Swapping side chains in a minibinder against an AsnC/Lrp regulator

The target is a bacterial regulatory protein of the AsnC/Lrp family.

Target sequence: MEARAYVLIEAESGKIGEVLTALRAIDGLIAVDAVTGPYDIVATVQTPDPRQIGRLVMSEIHAISGIKRTITCMVIG

Starting binder sequence: SLSPAERKAKAIEILNRLAAGNVEGDEEVTFLGIMTADELREFWENVEDFPASIPEFEYLLIWDYDAESELANVYLVKLQ

A model of the two together, with the target as the first chain:
């Protein structure tokens, strides 16, 4: 069952470019957009299985140097 | 139900309000707890068992992770 999530990312000052580059290299991120507001980046994640969203976020996104905070949202129901 | 674009816009709107400490409107927000990385991993291994079987509702599952503490606040938001 395919799953989709949206991740709002706050990067350390001066690190947005590096974080964008690293995010765009991750398989499963179908969109990565720089934005204005309280967060710097919105990533759209799509995986074959909802469990993979958690693994992708915790193992790949959170591993990127320069990330301070993420908020992830998945629609269920 | 919402289209994919509408879901993204709604999710971002709710996430921005949660980040600001301001939850308003018709959404019902339930705080599920503070989770460590290990607890999140276990949570996600069982996410298909999470009760979203109420057919007249859609839910947003949200986790708000802080890299310094390595903890996440986890919320369930009922869309209706």
């Amino acid at each position: 069952m395919e799953a989709r999530a949206y991740v709002l990312i706050e990067a350390e000052s001066g690190k947005i470019g590096e974080v964008l580059t690293a995010l765009r290299a991750i398989d499963g991120l179908i969109a990565v957009d720089a934005v204005t507001g309280p967060y710097d980046i919105v990533a759209t994640v799509q995986t074959p299985d909802p469990r993979q969203i958690g693994r992708l976020v915790m193992s790949e996104i959170h591993a990127i140097s320069g990330i301070k905070r993420t908020i992830t949202c998945m629609v269920i129901g | 139900s919402l289209s994919p674009a509408e879901r993204k816009a709604k999710a971002i709107e709710i996430l921005n309000r949660l980040a600001a400490g301001n939850v308003e409107g018709d959404e019902e927000v339930t705080f599920l707890g503070i989770m460590t990385a290990d607890e999140l991993r276990e949570f996600w291994e069982n996410v298909e068992d999470f009760p979203a079987s109420i057919p007249e509702f859609e839910y947003l599952l949200i986790w708000d992770y802080d890299a310094e503490s390595e903890l996440a606040n986890v919320y369930l938001v009922k869309l209706q």

All structures and binding outcomes here are computed, and none has been measured.

Problem: The binder's W63, in its second strand, touches target V57 and T72 and forms a backbone hydrogen bond with T72. What does W63V do?

Solution: Predicted affinity rises sharply, and this variant becomes the current lead. Valine keeps only the backbone bond, while binder W44 gains contact with target M58 and T72. The bulky ring at 63 may have kept W44 from settling there.

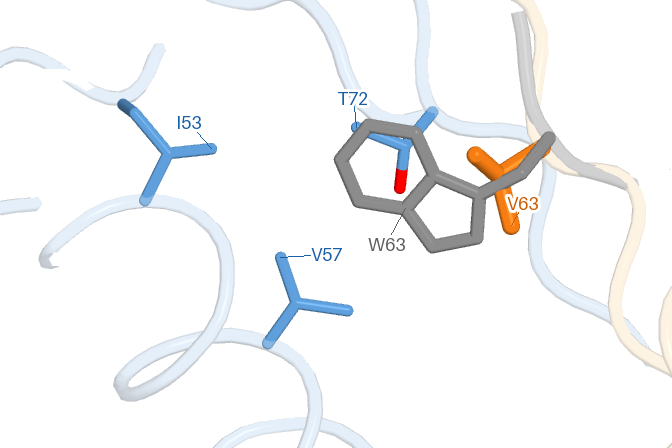
W63V near target I53, V57 and T72, with the old side chain gray, the new one orange and target residues blue. Only one of the repeated predictions is pictured each time, with dashes for its possible hydrogen bonds; the text goes by what most predictions agree on, which may be fewer bonds.

Problem: W44, in the binder's second helix, now lies against target I53, G54, M58, T72 and M74. How does W44M fare?

Solution: Predicted affinity falls, so tryptophan stays. Methionine reaches only target G54, and the salt bridge from binder E45 to target R55 disappears. A slender chain probably cannot cover this largely nonpolar patch as a broad ring does.

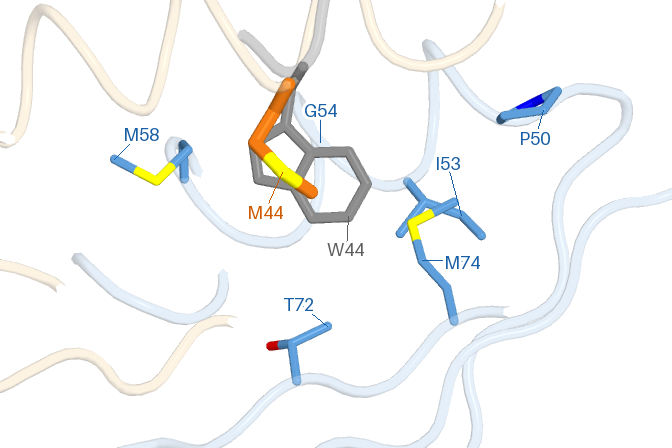
W44M among target I53, G54, M58, T72 and M74.

Problem: In the binder's first helix, R7 rests on target V75, and L15 on target L8, I71 and C73. What follows from R7Y with L15G?

Solution: A large rise in predicted affinity brings both swaps into the current lead. Y7 still meets target V75, while G15 trades leucine's contacts for a hydrogen bond from its backbone to target Y39. Binder P4 gains target R4 and Y6, and binder K8 forms a salt bridge with target D33. The helix may sit better without the leucine, but neither swap can be credited alone.

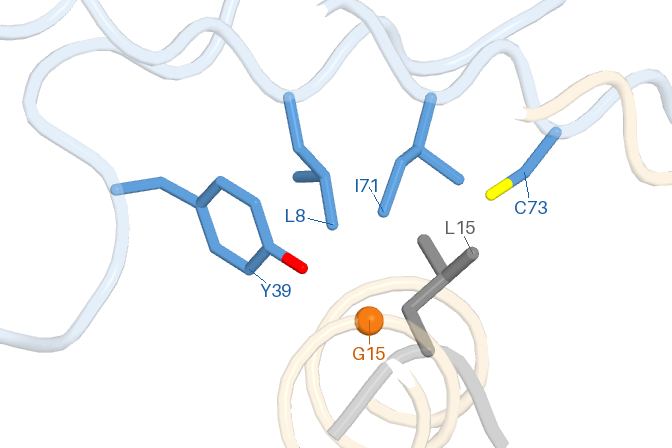
L15G beside target L8, Y39, I71 and C73.

Problem: Binder L18 touches target I71. Binder E48 meets target P50 and forms a salt bridge with R51, close to the target's negative D49. What happens when L18V and E48D shorten both?

Solution: The pair lowers predicted affinity and is dropped. Both positions keep their partners, but binder P4 and K8 lose the contacts gained in the previous step, suggesting a shift of the first helix.

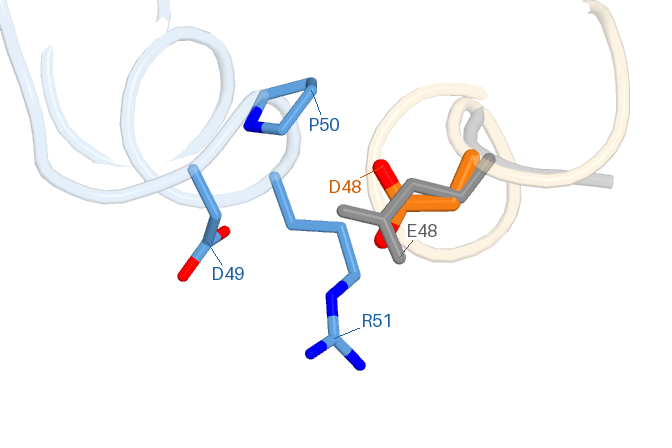
E48D with target D49, P50 and R51.

Problem: Binder W44 covers the patch around target M58, and binder D64 touches target I71 while pairing with the charge of R69. Where do W44Y and D64E take the design?

Solution: Predicted affinity holds about level, and the current lead stands. Tyrosine retains target G54, M58 and M74, and glutamate preserves the salt bridge. An aromatic ring and a negative charge appear to suffice at these sites.

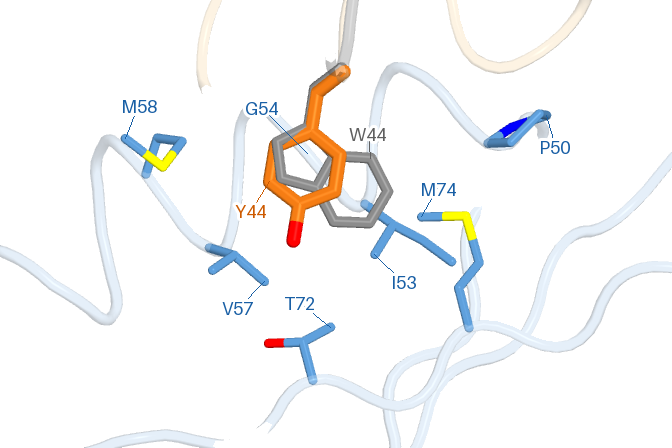
W44Y facing target I53, G54, M58, T72 and M74.

Problem: Binder L18 sits against target I71. Binder L61, in the second strand, touches target M74 and I76 and bonds to the backbone of M74. What comes of L18K with L61K?

Solution: Predicted affinity falls steeply, and both leucines stay. K18 only grazes target R69 and I71, K61 loses side-chain contact with target M74, and binder Y59 loses its backbone bond to target I76. Placing positive charges against nonpolar surface is a likely cost, though either swap could dominate.

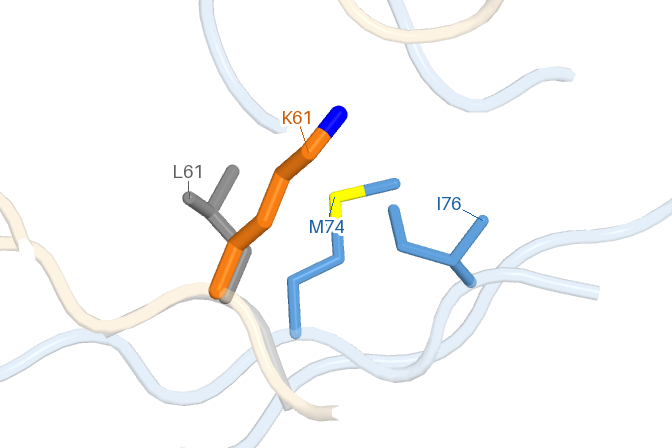
L61K next to target M74 and I76.

Problem: Binder W44 and L61 both lean on target M74. What if W44Y and L61V shrink them together?

Solution: There is little change in predicted affinity, and neither swap is kept. V61 holds its backbone bond and target I76 but no longer presses on M74. Binder Y44 still does, and binder V47 joins it, perhaps compensating.

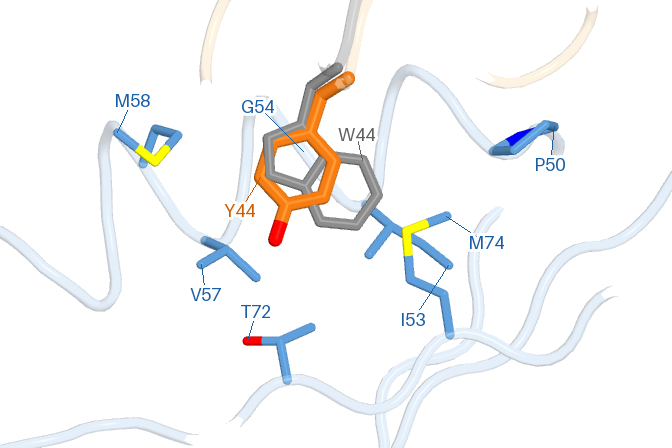
W44Y amid target G54, V57, M58 and M74.

Problem: L60, in the binder's second strand, contacts target V75. Does L60F alter the prediction?

Solution: Predicted affinity stays about the same, so leucine remains. The ring extends to target Y6 and C73, which shows there is room for it, but the added contact brings no evident benefit.

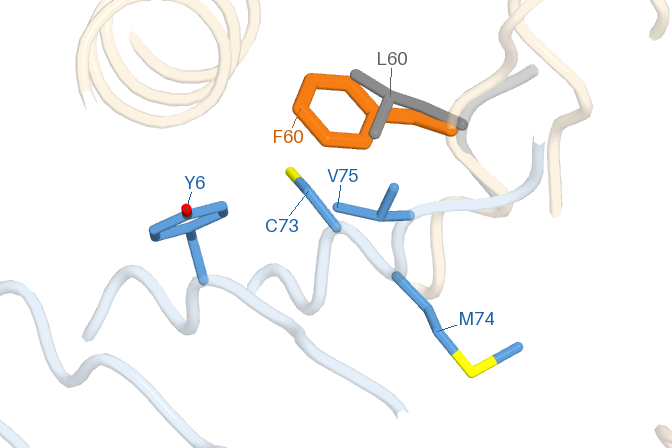
L60F alongside target Y6, C73 and V75.

Problem: Binder A11 faces target Y6 and C73, and binder L76, in the third strand, just brushes target I76. What is the effect of A11E with L76N?

Solution: The result is a large fall in predicted affinity, and the pair is discarded. E11 keeps the same neighbors, N76 has no lasting target contact, and binder P4, A19 and L61 each lose some packing. Glutamate may be too large and charged for alanine's niche, or asparagine may unsettle the binder's fold.

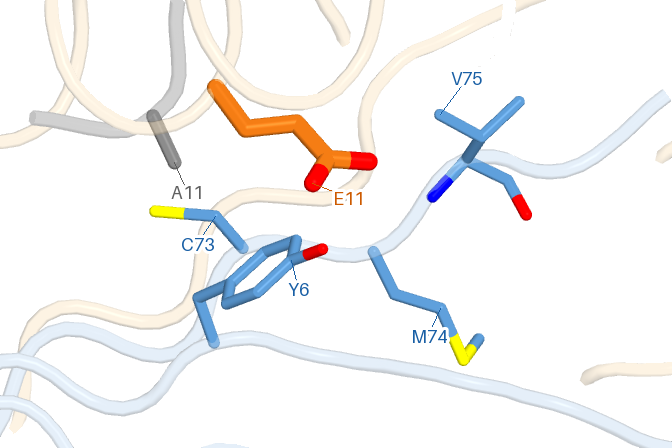
A11E near target Y6, C73 and V75.

Problem: Binder A19 touches the target loop at P38 and Y39, and binder L61 lies over target M74 and I76. How do A19S and L61E compare with the current lead?

Solution: They leave predicted affinity roughly unchanged and are not adopted. S19 lets go of target Y39, and E61 keeps only its backbone bond. Leucine's packing at 61 thus seems dispensable, and charge of just any sign there cannot explain the earlier lysine result.

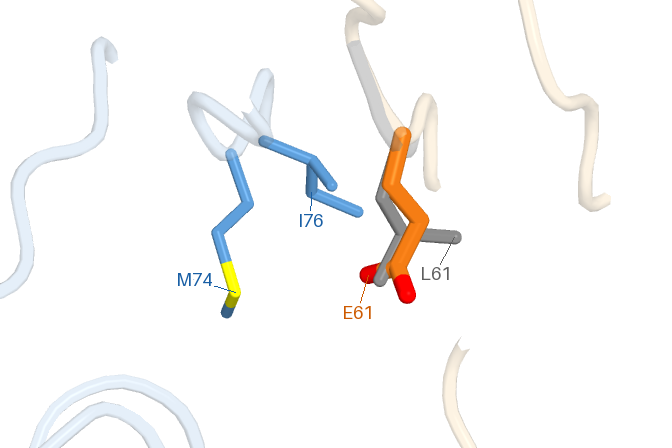
L61E beside target M74 and I76.

Problem: Binder P4 touches target R4, and its backbone bonds to target Y6. Binder N16 meets target P38. What do P4I and N16G bring?

Solution: Predicted affinity hardly moves, leaving the current lead in place. The first helix loses its bonds to target Y6, D33 and Y39, but the backbone of binder L18 and A19 gains hydrogen bonds to target R69, possibly an even trade.

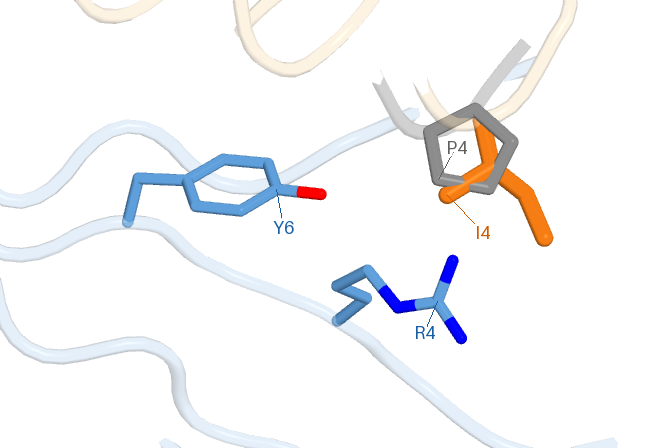
P4I with target R4 and Y6.

Problem: Binder L61 contacts target M74 and I76, while binder Y65 rests on target H62 and pairs with the backbone of T70. What results from L61Y with Y65L?

Solution: Predicted affinity falls, and the swaps are set aside. Both residues keep their partners, so the contacts offer no explanation. A ring at 61 may fit awkwardly, but this step does not isolate it.

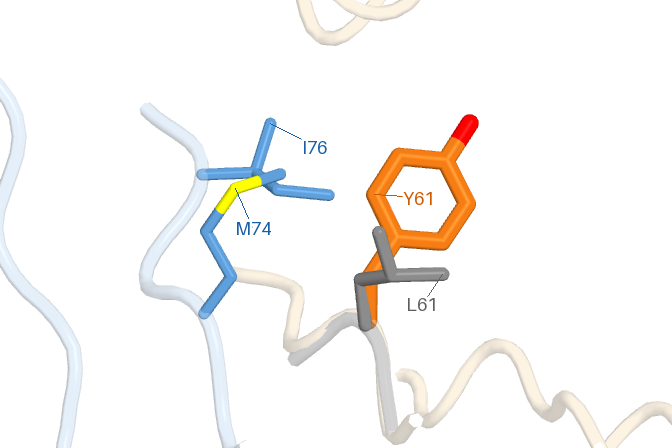
L61Y against target M74 and I76.

Problem: Binder W44 spans the patch from target I53 to M74, and binder L60 meets target V75. How do W44Y and L60F behave together?

Solution: Predicted affinity is much as before, and the current lead is retained. Y44 gives up target I53 and T72, while F60 adds target Y6 and C73. Since L60F alone is neutral, tyrosine looks like a fair substitute at 44.

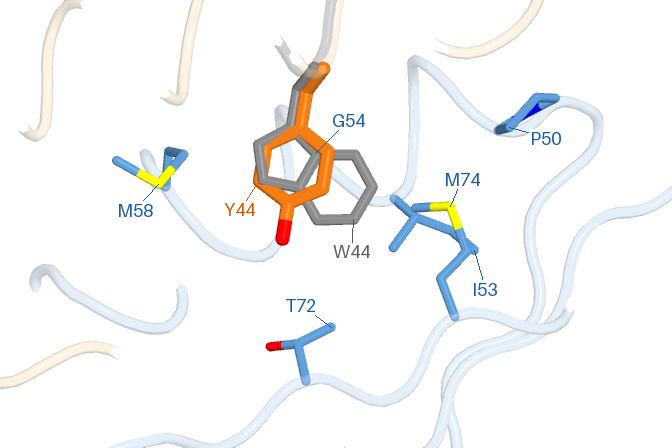
W44Y near target I53, G54, M58, T72 and M74.

Problem: Binder I12 makes glancing contact with target L8, and binder Y65 lies against target H62. What happens with I12T and Y65Q?

Solution: No real shift in predicted affinity follows, and neither swap carries forward. T12 has no stable partner on the target, while Q65 keeps target H62 and the backbone bond to T70. Position 65 apparently does not need a ring.

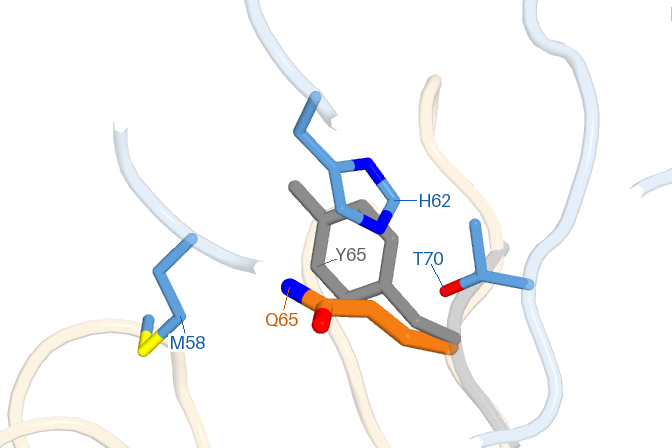
Y65Q beside target M58, H62 and T70.

Problem: Binder P4 engages target R4 and Y6, and binder L61 engages target M74 and I76. What do P4V and L61W do?

Solution: Predicted affinity falls a long way, so both are rejected. V4 loses the bond to target Y6, while W61 keeps leucine's partners. The step with P4I loses that same bond without penalty, which makes bulk at 61 the likelier cause and fits the step with L61Y.

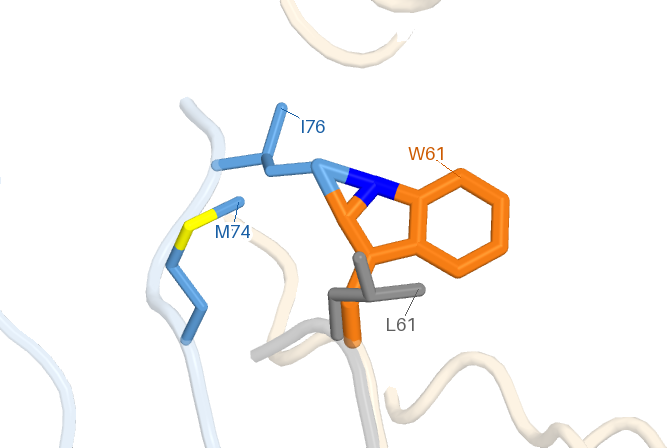
L61W with target M74 and I76.

Problem: In the binder's loops, F57 has no persistent target contact, and A67 touches target K68 and bonds to its backbone. How does the design fare with F57G and A67K?

Solution: Predicted affinity rises, and both swaps join the current lead. K67 keeps alanine's contacts, lies along target I67 and hydrogen bonds to the backbone of target H62 and I64. G57 lightly brushes target I76 and G77. Lysine's long reach to backbone carbonyls plausibly helps, though removing the phenylalanine may also contribute.

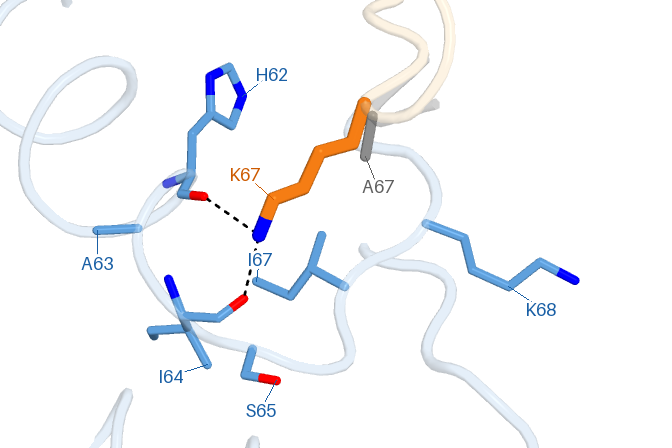
A67K among target H62, I64, I67 and K68.

Problem: Binder Y7 rests on target V75. What does Y7L change?

Solution: Predicted affinity remains about even, so tyrosine stays. Leucine touches target Y6 as well as V75, while binder A19 loses its hydrogen bond to target Y39. Either side chain seems to supply enough nonpolar surface.

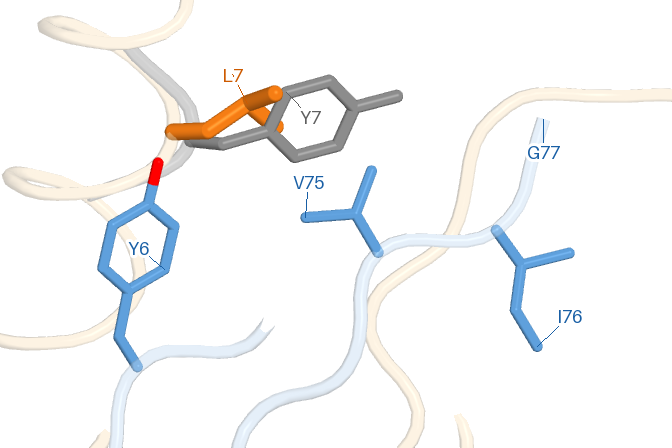
Y7L near target Y6 and V75.

The best design overall carries R7Y, L15G, F57G, W63V and A67K, and its predicted affinity is far above that of the start.

Final binder sequence: SLSPAEYKAKAIEIGNRLAAGNVEGDEEVTFLGIMTADELREFWENVEDFPASIPEGEYLLIVDYDKESELANVYLVKLQ

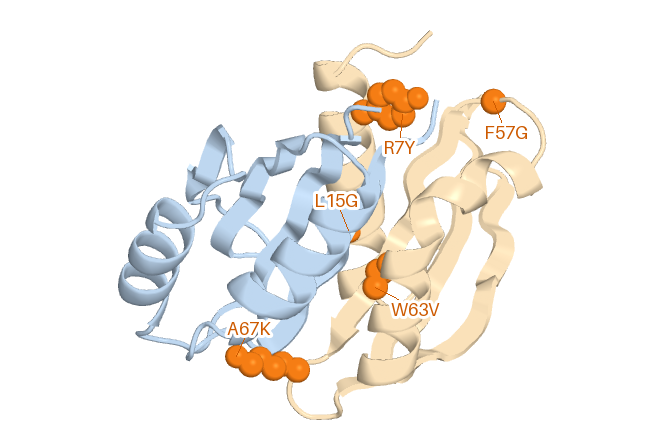
The whole final complex, with the target pale blue, the binder pale orange and side chains that differ from the start as orange spheres.

The predictions favor a binder whose residues 59 to 67 pair backbone to backbone with the target strand from K68 to I76. Along that binder stretch, they strongly prefer valine to tryptophan at 63. Leucine, valine and glutamate all appear acceptable at 61, whereas variants with tyrosine, tryptophan or lysine there lose predicted affinity, each alongside another swap. Either acidic residue at 64 pairs with target R69, and lysine at 67 is favored together with glycine at 57.

In the binder's helices, the predictions favor tryptophan or tyrosine at 44, covering target G54, M58 and M74, and glycine at 15 combined with tyrosine or leucine at 7. They argue against methionine at 44. On the less certain evidence of paired swaps, they also favor keeping a small alanine at 11, leucine at 18 against target I71 and glutamate at 48 beside target R51, and avoiding charged side chains at 11 and 18.